Side-chain replacements in a minibinder against a CHC2 zinc finger protein

The target is a CHC2 zinc finger protein from Desulfuromonadales, possibly a single domain of it: MTGERQEWDQEVSARHAVEKVATDLGLQKEGEHYFCPGCQPLGKGNPELAIKQGRFRCFACGAEGDVVGLVKLARHSDLQGAIAWLEKETGEKS

The starting binder is an 85-residue miniprotein: QNPRVTVSVERLSESRLRLSARVVDEGGRVAEFDFVLPLRPGERPGEVSRSRLMLYIWSSAYEEEYEPLARAAADALAEYLRRNQ

This is the structural model for those sequences.
């Protein structure tokens, strides 16, 4: 009936606001949008990545996801690496 | 069949457009999008891509079930800008 994984993902997202994480990852913001770390690593042109309600989307390359996905994209890491980075960001150790 | 889309474009300055779209789908759902889009240096309104329009439409915040209406708005705005460049 209810998915335990859905509850955990929502809880992680609530603790790590995607915009704060984008800032901590060093993503460059111009106006209301960010340069996509996957397809705009040099920050050229118009920023094509937007963040809304716990999700991001890049309209140049189609990358999208939640806060964990953004860390994976920006750091080129797997799921475990992204989660570990997020845990360090909160000052907690697993 | 196709959603009805009413669009308007207002030039606010040399580098800023105000874009609006009102979409009514076949089931009677209505979505309205209203946003300001900056033009790049030398960019003409007709050069604004559908993906750039979707960037700003999505950023204006809507519930995910309205995605088809948002895409219809982007398509109609892109076509209007292309024809009236």
């Amino acid at each position: 009936m209810t998915g335990e994984r859905q509850e955990w993902d929502q809880e992680v997202s609530a603790r790590h606001a995607v915009e704060k994480v984008a800032t901590d990852l060093g993503l460059q913001k111009e106006g209301e949008h960010y340069f996509c770390p996957g397809c705009q690593p040099l920050g050229k042109g118009n920023p094509e990545l937007a963040i809304k309600q716990g999700r991001f989307r890049c309209f140049a390359c189609g990358a999208e996801g939640d806060v964990v996905g953004l860390v994976k994209l920006a750091r080129h890491s797997d799921l475990q690496g992204a989660i570990a980075w997020l845990e360090k960001e909160t000052g907690e150790k697993s | 069949q196709n959603p009805r889309v009413t669009v308007s474009v207002e030039r606010l300055s040399e580098s800023r457009l105000r874009l609006s779209a009102r979409v009514v789908d076949e089931g009677g759902r209505v979505a309205e999008f209203d946003f300001v889009l900056p033009l790049r240096p030398g960019e003409r309104p007709g050069e604004v891509s559908r993906s750039r329009l979707m960037l700003y439409i999505w950023s204006s915040a809507y519930e995910e079930e309205y995605e088809p209406l948002a895409r219809a708005a982007a398509d109609a705005l892109a076509e209007y800008l292309r024809r009236n460049q």

The site comprises the target's strand residues Ala50 to Lys52 and Arg55 to Arg57, together with loop residues that include Glu30, His33, Asn46, Glu48 and Phe59. The binder lays its first helix across this surface, flanked by Arg40 from a loop and Glu67 from its second helix. All structures and outcomes here are computational predictions, not measurements. Each variant is built on and compared with the template, the best design up to that point.

(1) The variant with threonine in place of Ser60 and glutamate in place of Arg71 is predicted to engage the target about as strongly as the template. Glu71 removes a like-charge pairing with target Arg57 but only grazes that residue, and Thr60 merely brushes target Lys52. Both positions appear peripheral, and neither replacement is kept.

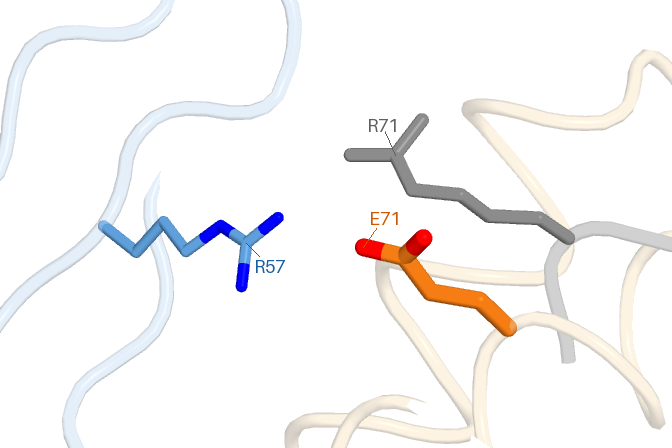
Glutamate in place of binder Arg71 beside target Arg57, with the old side chain gray, the new one orange and target residues blue. Throughout, dashed lines are the polar contacts of just the one model drawn; the discussion ignores those that don't recur across predictions.

(2) With glutamine in place of Leu55 and serine in place of Glu67, predicted binding falls sharply. Leu55 rests against target His33, Glu48, Leu49, Ala50 and Phe59, while Glu67 forms a salt bridge with target Arg57. The variant yields no reliable bound structure. A polar amide in a largely nonpolar contact, the missing charge, or both could be responsible.

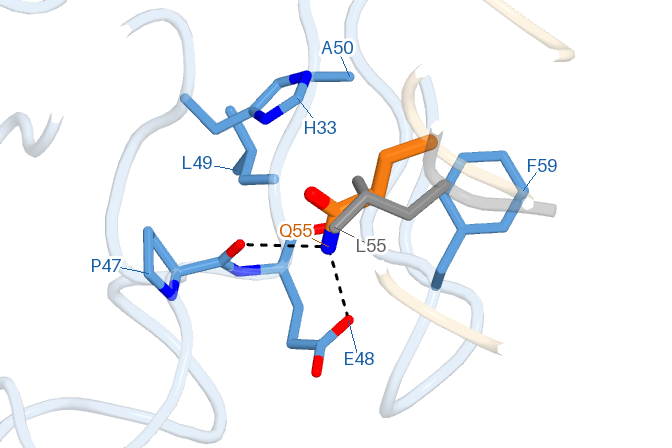
Glutamine in place of binder Leu55, with target His33, Glu48, Ala50 and Phe59.

(3) Alanine in place of Leu55 and phenylalanine in place of Tyr56 together strengthen predicted binding. Ala55 gives up target Leu49 and Ala50, retains His33, Glu48 and Phe59, and gains a backbone hydrogen bond with His33. Binder Phe56 lies against that histidine as the tyrosine does, and binder Arg40 adds contacts with target Glu30, Phe35 and Pro47. The smaller residue may let the helix settle closer, although the two replacements cannot be credited separately. Both enter the template.

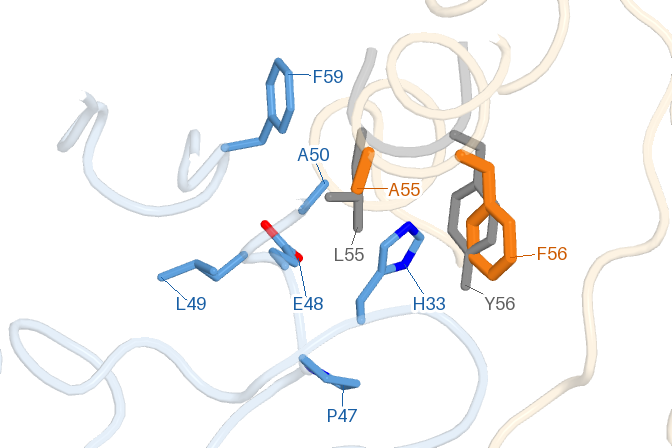
Alanine in place of binder Leu55 and phenylalanine in place of Tyr56, with target His33, Glu48 and Phe59.

(4) The variant with phenylalanine in place of Tyr62 is expected to bind about as well as the template. Tyr62 only skims target Lys52 and Arg57, and Phe62 skims Lys52 alone. Elsewhere, binder Phe56 gains target Glu32 and binder Arg40 loses target Phe35. The hydroxyl seems dispensable, but the template retains tyrosine.

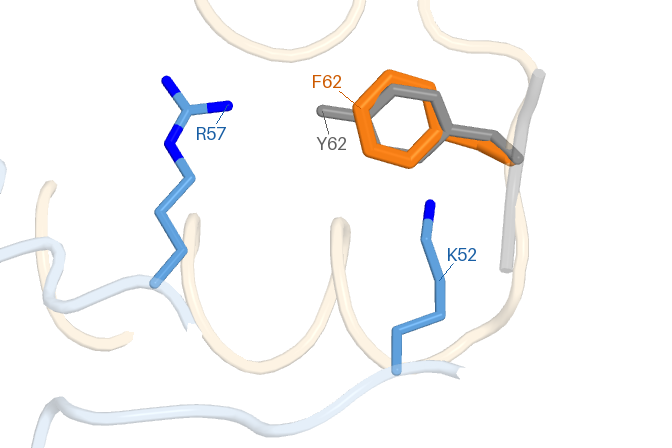
Phenylalanine in place of binder Tyr62, with target Lys52 and Arg57.

(5) With aspartate in place of Glu43 and glycine in place of Ala55, modelled binding is much weaker. Gly55 makes only glancing contact with target His33, Ala50 and Phe59, and Asp43 loses the glutamate's faint contact with target Asn46. Binder Arg40 also leaves target Phe35, Asn46 and Pro47. Glycine lacks a methyl group for packing and tends to destabilize helices, making it the likelier cause, though it is not tested alone.

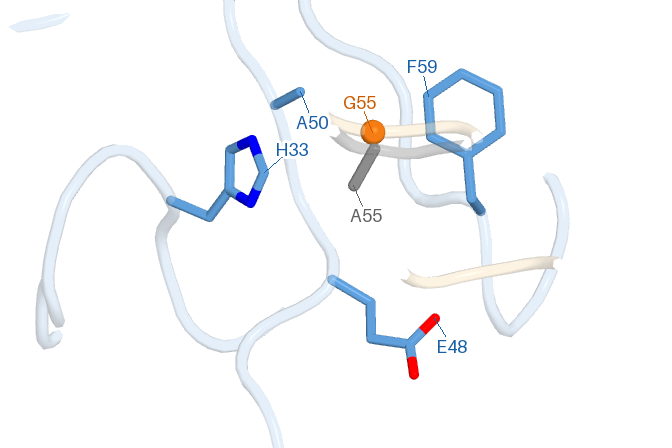
Glycine in place of binder Ala55, with target His33, Glu48, Ala50 and Phe59.

(6) Glutamate in place of Arg40 and asparagine in place of Glu43 together reduce predicted binding. Arg40 forms a salt bridge with target Glu30 and hydrogen bonds with target Asn46 and the backbone of Gly45. Glu40 supplies none of these and sets a negative charge near Glu30, while Asn43 makes no lasting contact. Binder Arg52 and Ala55 also lose target Glu48. The charge reversal plausibly dominates, and the template stands.

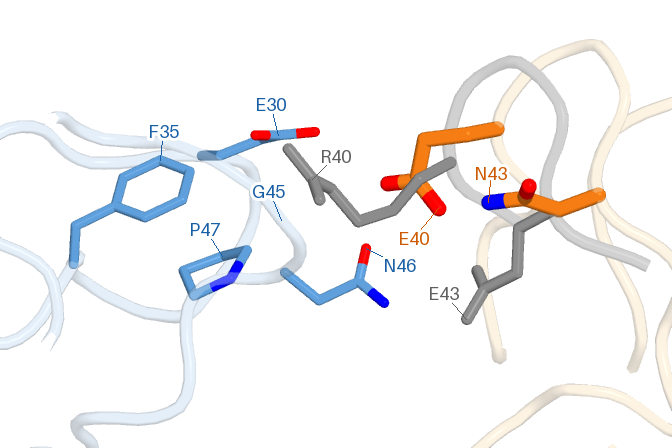
Glutamate in place of binder Arg40 and asparagine in place of Glu43, with target Glu30, Gly45 and Asn46.

(7) The variant with glycine in place of Ala55 and glutamate in place of Phe56 is predicted to engage the target far less strongly than the template. No dependable complex emerges. Both original residues lie against target His33, so removing the methyl and exchanging the ring for a carboxylate probably strips that histidine of much of its packing.

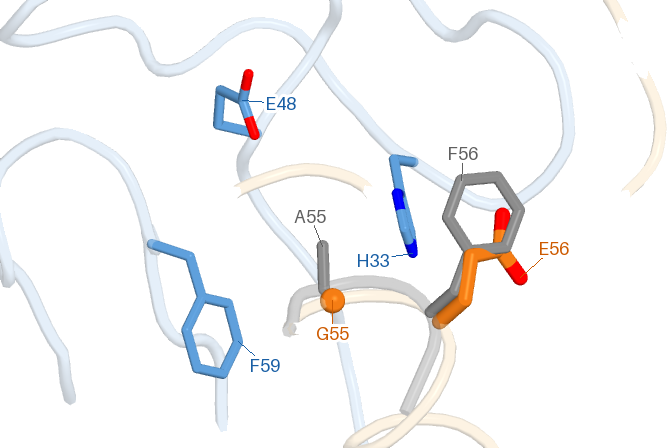
Glycine in place of binder Ala55 and glutamate in place of Phe56, with target His33, Glu48 and Phe59.

(8) With glycine in place of Ala61, computed binding improves. Either residue makes only marginal contact with target Lys52, so the contacts do not explain the gain. Position 61 lies in the loop after the first helix, where glycine might permit a more favorable backbone conformation. Gly61 is carried forward.

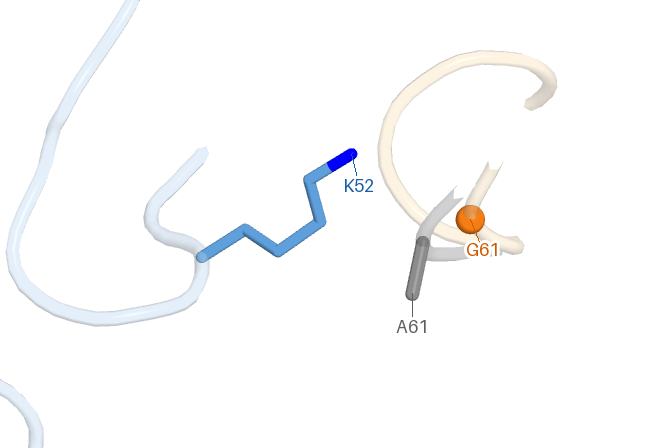
Glycine in place of binder Ala61, with target Lys52.

(9) Lysine in place of both Arg40 and Ala55 greatly reduces predicted binding. The binder cannot be placed on the target with confidence. Lys40 preserves the charge facing target Glu30 but lacks the branched guanidinium group suited to several simultaneous hydrogen bonds. Lys55 brings a long, charged chain to the contact with target His33 and Phe59. Either could contribute.

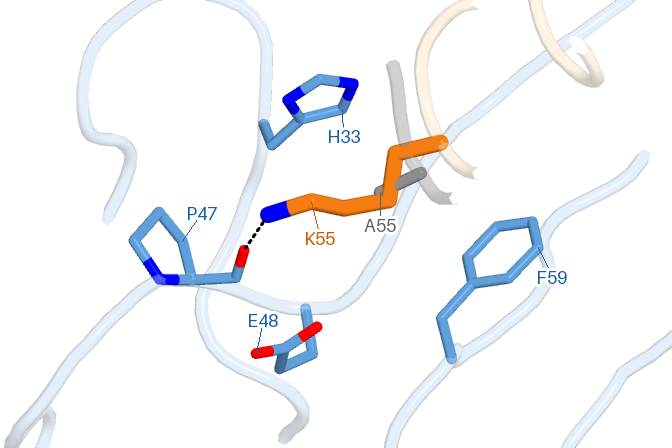
Lysine in place of binder Ala55, with target His33, Glu48 and Phe59.

(10) The variant with methionine in place of Ser51 is expected to bind much less strongly than the template. Serine hydrogen-bonds to target Glu48 and touches target Phe59. Methionine contacts both but cannot make that bond, and binder Arg40 loses its packing against target Asn46. The position appears to suit a small hydroxyl group better than added nonpolar bulk.

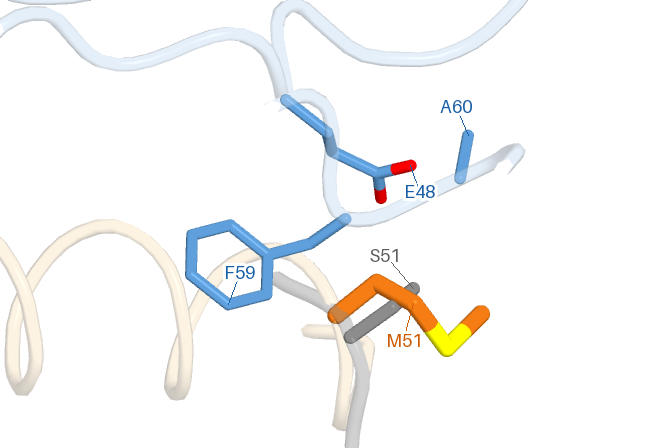
Methionine in place of binder Ser51, with target Glu48, Phe59 and Ala60.

(11) With glutamine in place of Glu67, predicted binding declines. The salt bridge with target Arg57 gives way to a faint contact. Binder Glu64 pairs with the arginine instead, evidently without full compensation. Because glutamine is nearly the same size as glutamate, the result points to the negative charge as the useful feature.

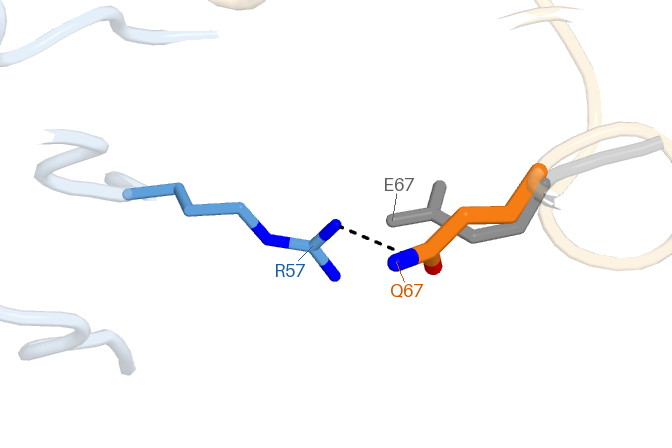
Glutamine in place of binder Glu67, with target Arg57.

(12) Tyrosine in place of Arg52 and aspartate in place of Ala55 together weaken modelled binding severely. In the template, binder Arg52 lies against target Asn46 and Glu48, and Ala55 also touches Glu48. The variant has no credible bound arrangement. It removes a positive charge and adds a negative one beside that glutamate, which may account for the loss.

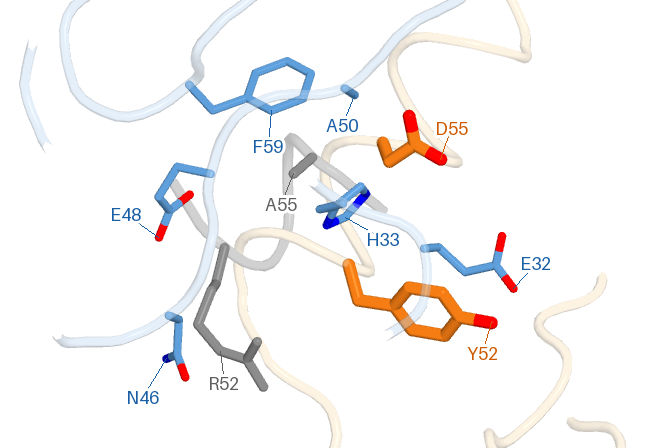
Aspartate in place of binder Ala55 and tyrosine in place of Arg52, with target His33, Asn46, Glu48 and Phe59.

(13) The variant with phenylalanine in place of Ala55 is predicted to engage the target far more weakly than the template. This replacement alone leaves no trustworthy model of the complex. The space bounded by target His33, Glu48 and Phe59 accommodates alanine, and leucine in the starting design, but apparently not a rigid aromatic ring.

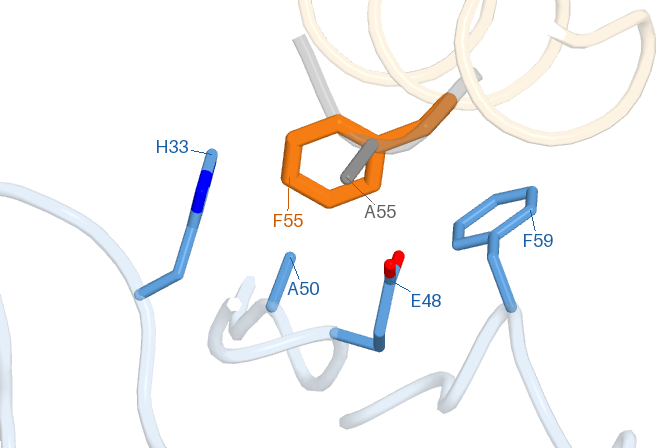
Phenylalanine in place of binder Ala55, with target His33, Glu48, Ala50 and Phe59.

(14) With glutamate in place of Arg52, computed binding drops steeply. Glu52 gains a hydrogen bond with target Asn46 but loses contact with target Glu48, which likely repels it. Binder Arg40 loses target Pro47 and its hydrogen bond to the Gly45 backbone, and binder Ala55 loses its backbone bond with target His33. The new hydrogen bond seems poor compensation for reversing the charge.

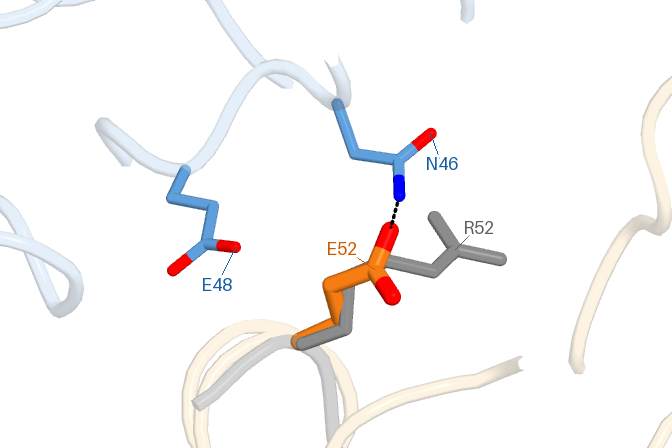
Glutamate in place of binder Arg52, with target Asn46 and Glu48.

(15) Tyrosine in place of Ser49 and threonine in place of Glu67 together cause a large fall in predicted binding. Position 49 exchanges a light contact with target Glu48 for one with Asn46. Thr67 makes no lasting contact, so its bridge to target Arg57 is gone, and binder Arg71 no longer sits near that residue. The lost bridge fits variant 11, but the tyrosine may share responsibility.

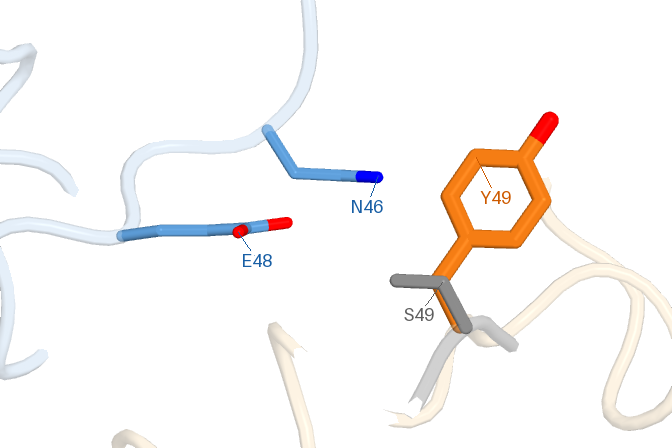
Tyrosine in place of binder Ser49, with target Asn46 and Glu48.

(16) The variant with tyrosine in place of Pro3 and lysine in place of Arg52 is predicted to engage the target more strongly than the template. Position 3 has no stable target contact before or after. Binder Lys52 keeps the positive charge and packs against target Asn46, but no longer against Glu48. Binder Arg40 gains packing with target Gly45 while losing Pro47 and its hydrogen bond to Asn46, and binder Ala55 loses its backbone bond with target His33. These contacts do not account for the improvement, and neither replacement is isolated. Both are kept.

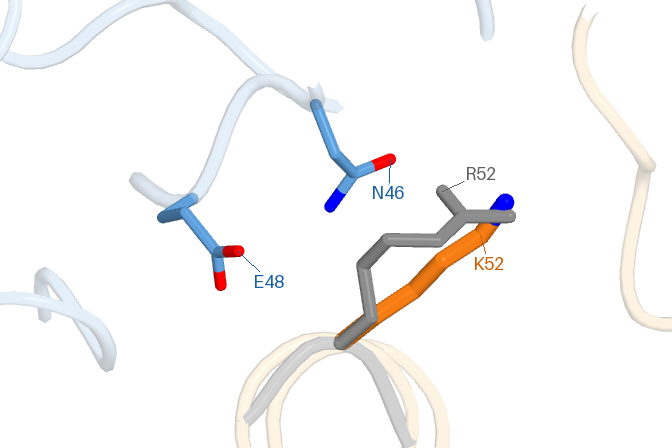
Lysine in place of binder Arg52, with target Asn46 and Glu48.

Variant 16 is the best design overall, carrying Tyr3, Lys52, Ala55, Phe56 and Gly61. Its interface is modelled with confidence, and its predicted binding is far stronger than that of the starting design.

Final sequence: QNYRVTVSVERLSESRLRLSARVVDEGGRVAEFDFVLPLRPGERPGEVSRSKLMAFIWSSGYEEEYEPLARAAADALAEYLRRNQ

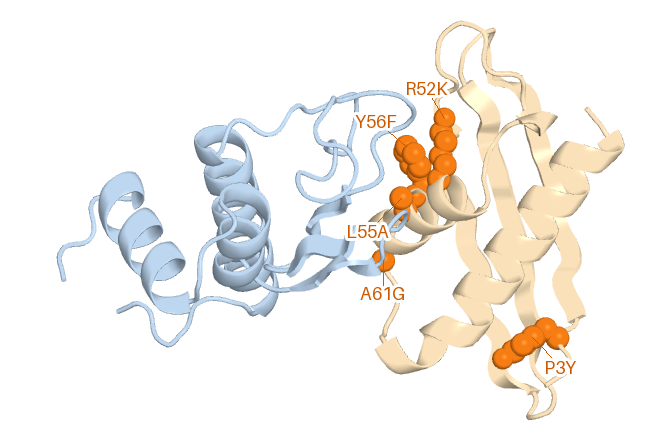
The final complex, with the target pale blue, the binder pale orange and side chains that differ from the start shown as orange spheres.

For this target, the predictions favor a helix that fits closely against target His33 and Phe59. Binder position 55 does best with alanine, paired with phenylalanine at 56, and position 51 favors serine for its hydrogen bond to target Glu48. Binder Trp58 covers target Ala50 to Lys52, Phe56, Arg57 and Phe59, while binder Met54 touches target Phe59 and Ser59 hydrogen-bonds to target His33. These three binder residues are never varied, so their importance is inferred from contacts alone.

Around this core, the predictions favor arginine at binder position 40 facing target Glu30, lysine or arginine at 52 near target Asn46, glutamate at 67 facing target Arg57, and glycine at loop position 61. They disfavor phenylalanine at 55, methionine at 51, glutamate at 52 and loss of the charge at 67. Glycine, polar or charged residues at 55 and glutamate at 40 or 56 also appear best avoided, although that evidence comes only from paired replacements.